# Side-chain replacements in a minibinder against a RelE/ParE family toxin

The binder covered a largely helical face of a type II toxin-antitoxin system RelE/ParE family toxin from a Verrucomicrobiota bacterium, together with neighbouring strands and loops. All structures and binding effects were computational predictions, with no experimental measurements involved.

Target sequence: MPEYIRQVVRERRFEYELRGLIAEAIAADQFVEAAEFLIARDPLIGSQTEDPRVWAMPMALVEGAQVVLYYTFDENTVWFLSITRISNEQ

Starting binder, 83 residues: DEERRERERREAREAFRAALREVKALIRRFLDDDDLSDEEIEELRRRIIEIFEKHGGYSYFGQQFAQADDPEFFLRLARVLAQ

Here is the predicted structure of the unmutated complex.
């Protein structure tokens, strides 16, 4: 059976924040490829935030630092909205 | 320098895709059984990490499985990869 995968749109804010988290272009591409693979196939993998249209997916960077990728989706599309680092200070 | 960077990108994509093929096959074998014990989940986690390391180091996919402490979340990641 054919695999149906949502299209991913990367919002400008997400792109800007991603550059601040992962400066090297190849590494950023690899991270986005992983995020797209997981979320576009099953956007329910994350959790809803206080805004019911906004979902959050915890993800790990290669060095073990954790980030949260915020997104929304419909039947055909996932929008990557924002990505922020989780503090390790706890 | 452009040629080197392009080659590095191609090699990284090839290594990732090779690792992904192996991990998909592994997950499908494990998920053929409906119930995985905690021991089987930890074995699957260990083997997934080993595969990603074999094919070019610890990738962003390997990190997701290594850091998924919740067994339910781990299995959801695995099911997504096996699709």
């Amino acid at each position: 059976m054919p695999e149906y995968i949502r299209q991913v749109v990367r919002e400008r804010r997400f792109e800007y924040e991603l550059r601040g988290l992962i400066a090297e272009a190849i590494a950023a591409d690899q991270f986005v490829e992983a995020a797209e693979f997981l979320i576009a196939r099953d956007p329910l993998i994350g959790s809803q935030t206080e805004d019911p249209r906004v979902w959050a997916m915890p993800m790990a960077l290669v060095e073990g630092a954790q980030v949260v990728l915020y997104y929304t989706f419909d039947e055909n599309t996932v929008w990557f909205l924002s990505i922020t680092r989780i503090s390790n200070e706890q | 320098d452009e040629e080197r960077r392009e080659r590095e990108r191609r090699e990284a994509r090839e290594a990732f895709r090779a690792a992904l093929r192996e991990v998909k096959a592994l997950i499908r074998r494990f998920l053929d059984d409906d119930d995985l014990s905690d021991e089987e989940i930890e074995e699957l986690r260990r083997r997934i990490i080993e595969i990603f390391e074999k094919h070019g180091g610890y990738s962003y996919f390997g990190q997701q499985f290594a850091q998924a402490d919740d067994p339910e979340f781990f299995l959801r990641l695995a099911r997504v990869l096996a699709q």

Each trial made replacements in the binder and compared the variant with the template, the best design up to that point.

## Trial 1

F61L+L77F replaced binder F61, which lay against target A34, F37 and L38, and L77, which touched target L38 and I45. The variant was predicted to perform worse than the template and was discarded. No reliable complex emerged, leaving the cause unclear.

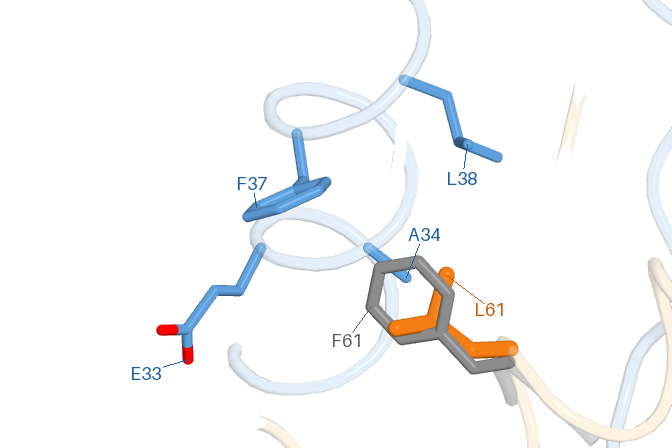
F61L near target A34, F37 and L38, with the old side chain gray, the new one orange and target residues blue. These views use one predicted model apiece and draw its polar contacts as dashes; the discussion ignores those that don't recur across predictions.

## Trial 2

S59D+F61Y changed a serine grazing target V62 and the phenylalanine on target A34, F37 and L38. With these replacements the modelled complex was weaker, so the template stayed. D59 rested on target V62, while Y61 hydrogen-bonded to the target E33 backbone and left F37 and L38. That polar bond may have repaid the lost nonpolar contact poorly.

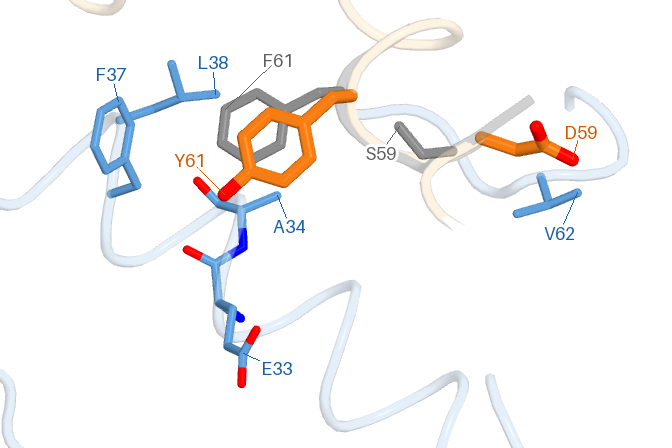
F61Y and S59D near target E33, A34, F37, L38 and V62.

## Trial 3

Q63M+L77V replaced a glutamine bonded to the target V62 backbone and the leucine on target L38 and I45. Predicted binding was weaker than the template's, and neither replacement was kept. The placement was too uncertain to explain why.

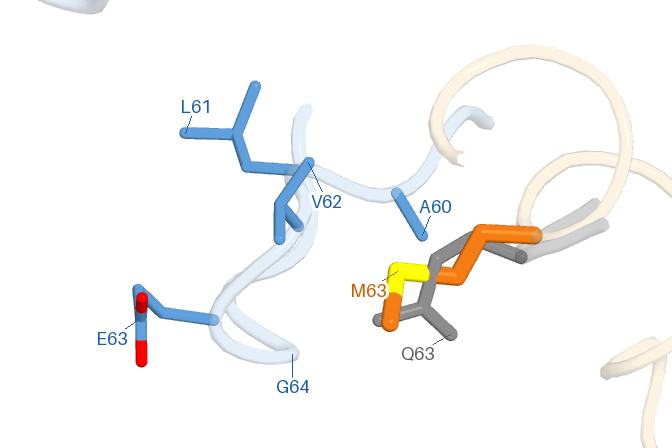
Q63M beside target A60 through G64.

## Trial 4

Y58N replaced a loop tyrosine that only brushed target V62. It strengthened the predicted association and gave the new template. N58 lay against target Q30 and hydrogen-bonded to its backbone, while the binder's G57 backbone also bonded to Q30. The small amide probably let this loop settle against the target helix.

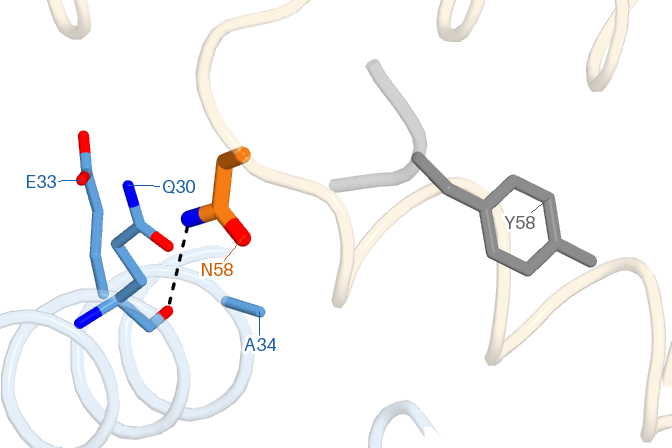
Y58N near target Q30, E33 and A34, with the old binder superimposed on the new pose.

## Trial 5

L77I altered the leucine touching target L38 and I45. According to the prediction, the binder became worse at holding the target, and leucine was retained. I77 touched only L38, and binder G57 lost its bond to target Q30. Branching close to the backbone may have limited this side chain's reach.

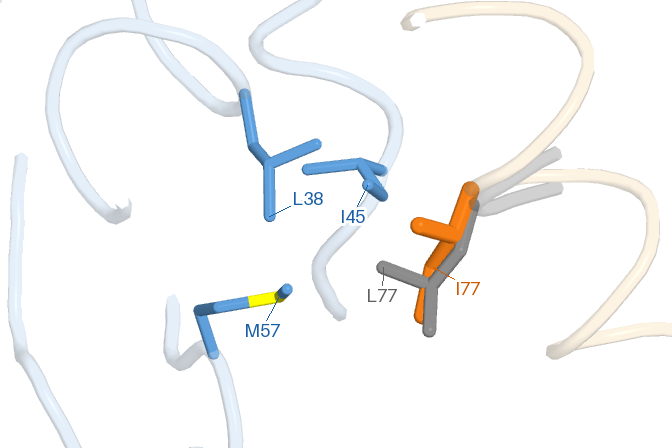
L77I near target L38, I45 and M57.

## Trial 6

K24N+N58D+V80Y changed a lysine without steady target contact, the asparagine on target Q30, and a valine against target L38, R41 and D42. The variant was predicted to perform far worse and was dropped. No dependable pose was found, though the lost amide donor or tyrosine's bulk could have contributed.

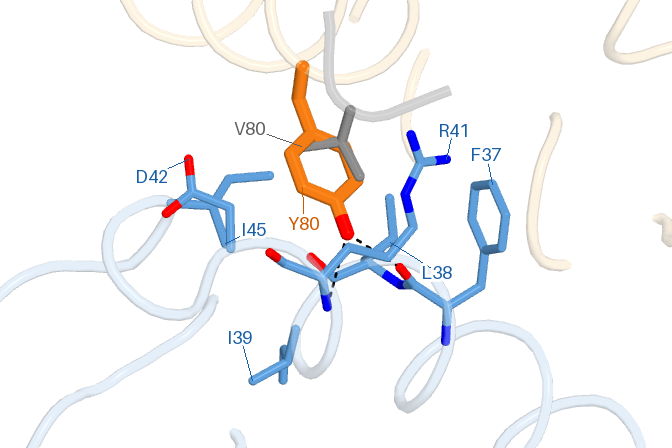
V80Y near target F37, L38, R41, D42 and I45.

## Trial 7

Q63G+F73H+R76H replaced the glutamine on target A60 and V62, the phenylalanine on target M57 and P58, and an arginine bonded to the target I45 backbone. The modelled complex was about as tight as before, and the template stood. G63 made little contact, but H73 touched target I45 and M57, and H76 hydrogen-bonded to target D42. Gains and losses may have cancelled.

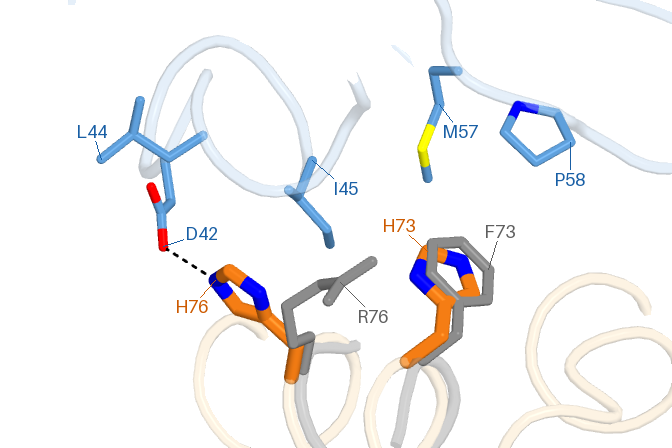
R76H and F73H near target D42, I45, M57 and P58.

## Trial 8

Y60F+Q63L+L77M changed a tyrosine among target I22, A27, Q30, F31, L61 and V62, the glutamine on target A60 and V62, and the leucine on target L38 and I45. Predicted binding was stronger, and all three were carried forward. F60 kept its neighbours except V62, L63 lay along target A60, L61 and V62, and M77 preserved the leucine's contacts. Removing polar groups from mostly nonpolar surroundings plausibly helped, although no replacement was isolated.

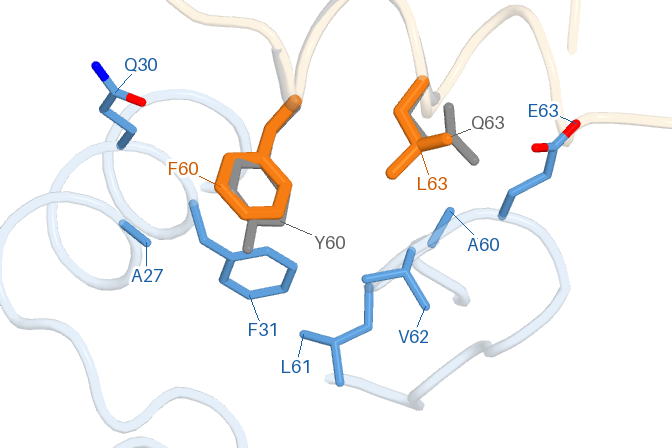
Y60F and Q63L near target A27, Q30, F31, A60, L61 and V62.

## Trial 9

R47Q+S59P+F61L replaced two residues lacking steady target contact and the phenylalanine on target A34, F37 and L38. The set strengthened the predicted association and entered the template. Q47 stayed off the target, P59 grazed target Q30, and binder L61 touched target A34 and L38. Proline may have steadied the start of the binder's third helix. F61L had also appeared in trial 1, so its value apparently depended on context or was masked by accompanying replacements.

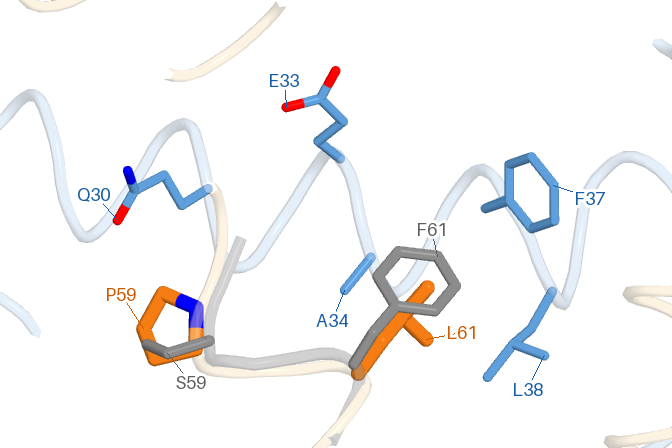
F61L and S59P near target Q30, A34, F37 and L38.

## Trial 10

V23A+D33L+Q64T changed two residues without steady target contact and a glutamine that touched target M59 and bonded to the target P58 and A60 backbones. The prediction made the binder better at holding the target, and the set was adopted. T64 kept the M59 contact and A60 bond, binder M77 reached target M57, and binder A23 and L33 remained off the interface. The shorter threonine may have let the surfaces settle together, but its share was unresolved.

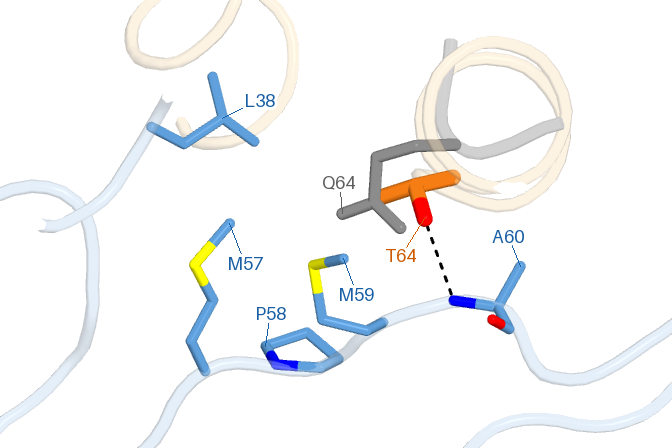
Q64T near target P58, M59 and A60.

## Trial 11

N58T+L63N+R76L replaced the asparagine bonded to target Q30, the leucine on target V62, and the arginine bonded to the target I45 backbone. The variant was predicted to perform far worse and was set aside. T58 hardly reached Q30, and L76 touched I45 without bonding. Losing those hydrogen bonds probably outweighed the one N63 made to the target L61 backbone.

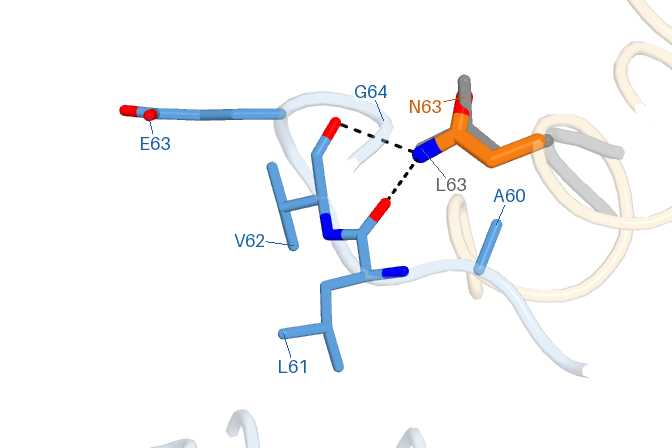
L63N beside target A60 through G64.

## Trial 12

L20E+P59D+R76L changed a leucine on target F37, the proline grazing target Q30, and the arginine at target I45. The modelled complex was far weaker, leaving the template unchanged. E20 formed a salt bridge with target R41, but D59 made no steady contact and L76 again lacked the backbone bond. The new ion pair apparently could not compensate.

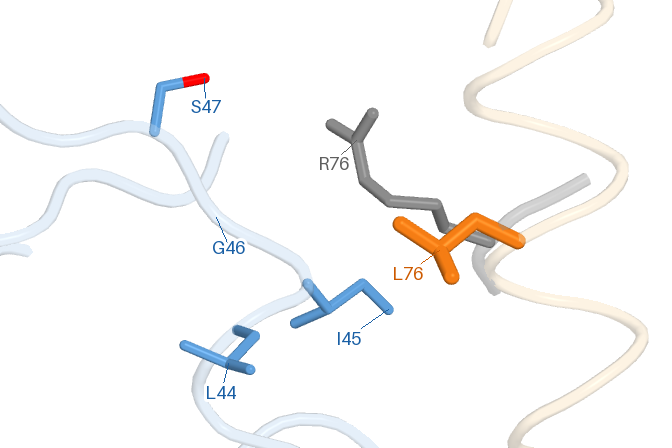
R76L near target L44, I45, G46 and S47.

## Trial 13

A12L+I27A replaced an alanine that brushed target Q30 and an isoleucine without steady target contact. Predicted binding was stronger, and this variant became the template. L12 only grazed target I26 and Q30, and binder A27 stayed off the interface. Binder E8 gained contact with target I26, R9 paired with target D29, and V80 reached target F37, suggesting an indirect benefit from repositioning.

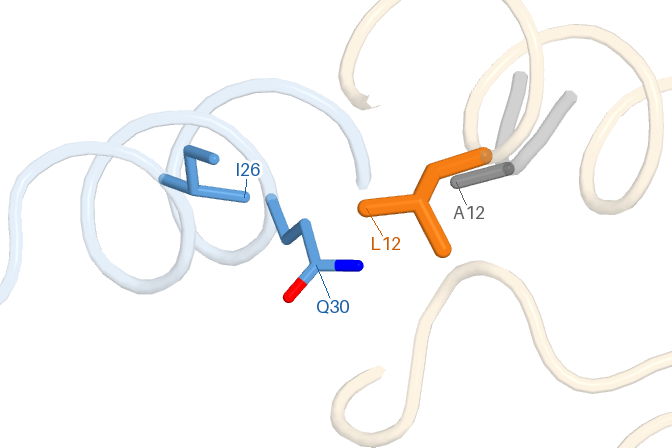
A12L near target I26 and Q30.

## Trial 14

F73Y+V80L+L81S changed the phenylalanine on target M57 and P58, the valine on target F37, L38 and R41, and a leucine on target F37. Together they greatly weakened the predicted association and were not kept. No trustworthy pose resulted; crowding at binder position 80 or lost nonpolar cover at 81 were possible causes.

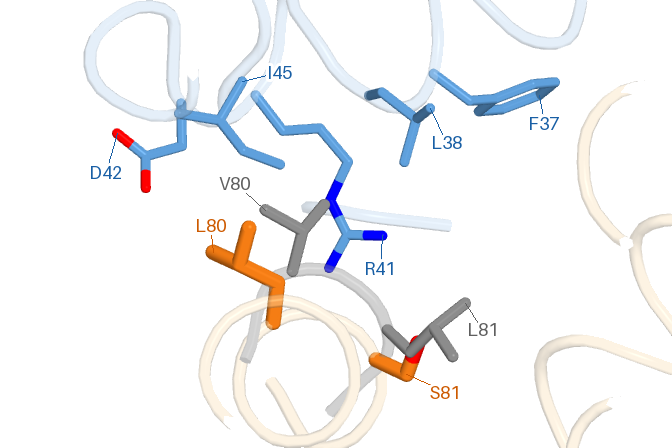
V80L and L81S near target F37, L38, R41 and D42.

## Trial 15

R13Y+F60D+L81S replaced an arginine paired with target E33, the phenylalanine among target I22, A27, Q30, F31 and L61, and the leucine on target F37. The prediction made the binder far worse at holding the target, and the template remained. The complex could not be placed reliably, but a carboxylate would be expected to suit the phenylalanine's largely nonpolar pocket poorly.

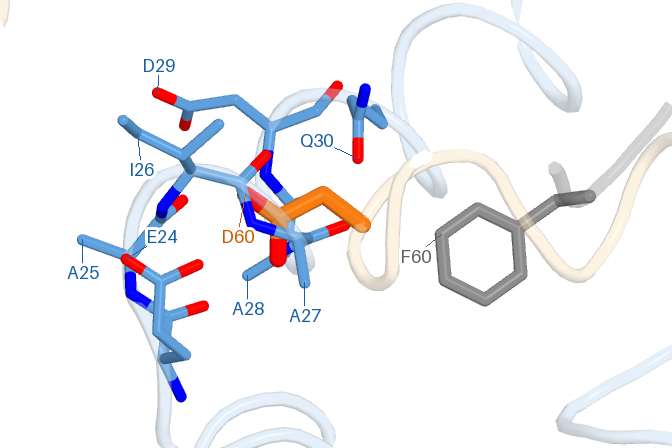
F60D near target I26, A27, D29 and Q30, with the variant superimposed on the earlier design's pose.

## Trial 16

E8W+F73M+M77L changed the glutamate on target I26, the phenylalanine on target M57 and P58, and the methionine spanning target L38, I45 and M57. The variant was predicted to perform far worse and was discarded. W8 made no steady contact, M73 lost target P58, and L77 lost target M57. Thinner coverage of the target strand may have contributed.

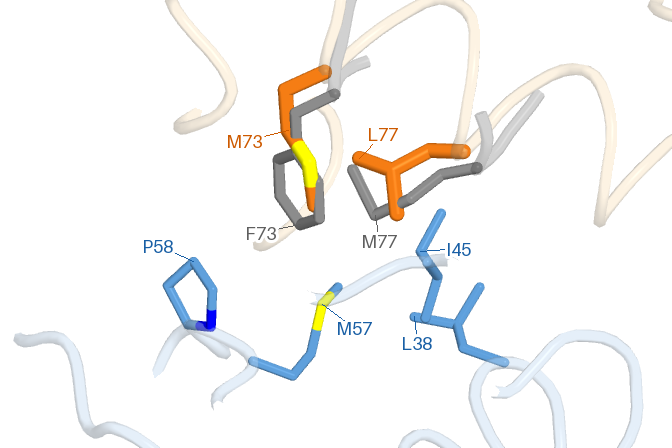
M77L and F73M near target L38, I45, M57 and P58.

## Trial 17

E8K+L61Y+L81Q replaced the glutamate on target I26, the leucine on target A34 and L38, and the leucine on target F37. The modelled complex was far weaker, and the template was retained. K8 scarcely touched I26, Y61 kept the leucine's contacts, and Q81 bonded to the F37 backbone and touched L38. Binder G57 and Q67 lost their bonds to target Q30 and V62, suggesting a shifted fit.

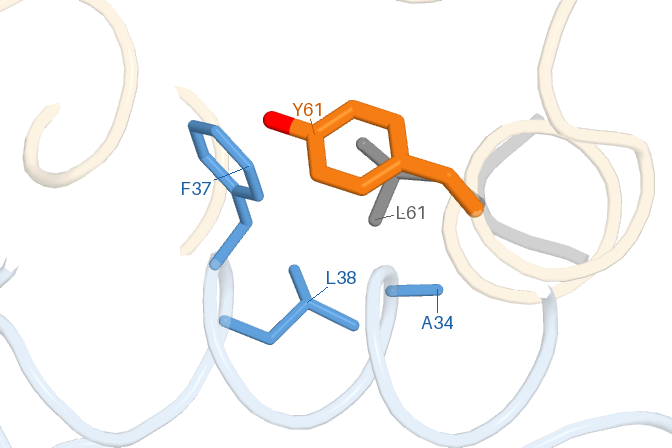
L61Y near target A34, F37 and L38.

## Final design and target preferences

The best design came from trial 13 and was predicted, with a confidently modelled interface, to bind far better than the starting binder. It accumulated the replacements of trials 4, 8, 9, 10 and 13.

Final binder: DEERRERERRELREAFRAALREAKALARRFLDLDDLSDEEIEELRRQIIEIFEKHGGNPFLGLTFAQADDPEFFLRMARVLAQ

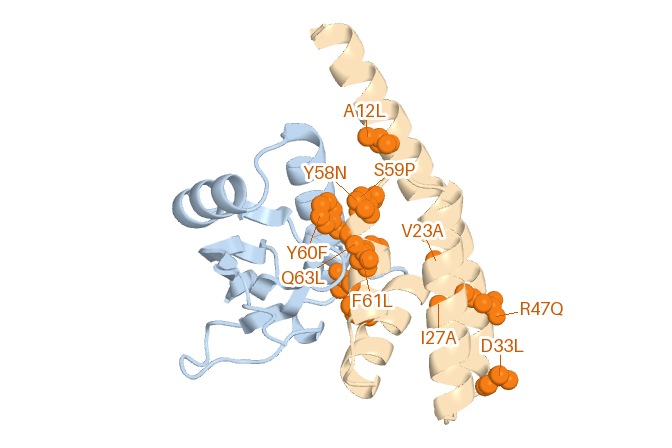
The final complex, with the target pale blue, the binder pale orange and side chains differing from the start as orange spheres.

The predictions favored a nonpolar centre: binder F60 in the pocket around target F31, leucine at 61 on target A34 and L38, and leucine at 63 on target V62. Alongside it, binder F73 covered target M57 and P58, flexible M77 spanned target L38, I45 and M57, and compact V80 joined L20 and L81 on target F37.

The favored polar contacts were mostly with the target backbone: binder N58 to Q30, T64 to A60, Q67 to V62 and R76 to I45. Binder R9 and R13 complemented the target's acidic D29 and E33.

The predictions disfavored isoleucine at binder position 77, and variants carrying aspartate at 58, 59 or 60, tyrosine at 61, leucine at 76, larger residues at 80 or polar ones at 81. Only Y58N and L77I were tested alone, so the other preferences remained inferences from combined replacements.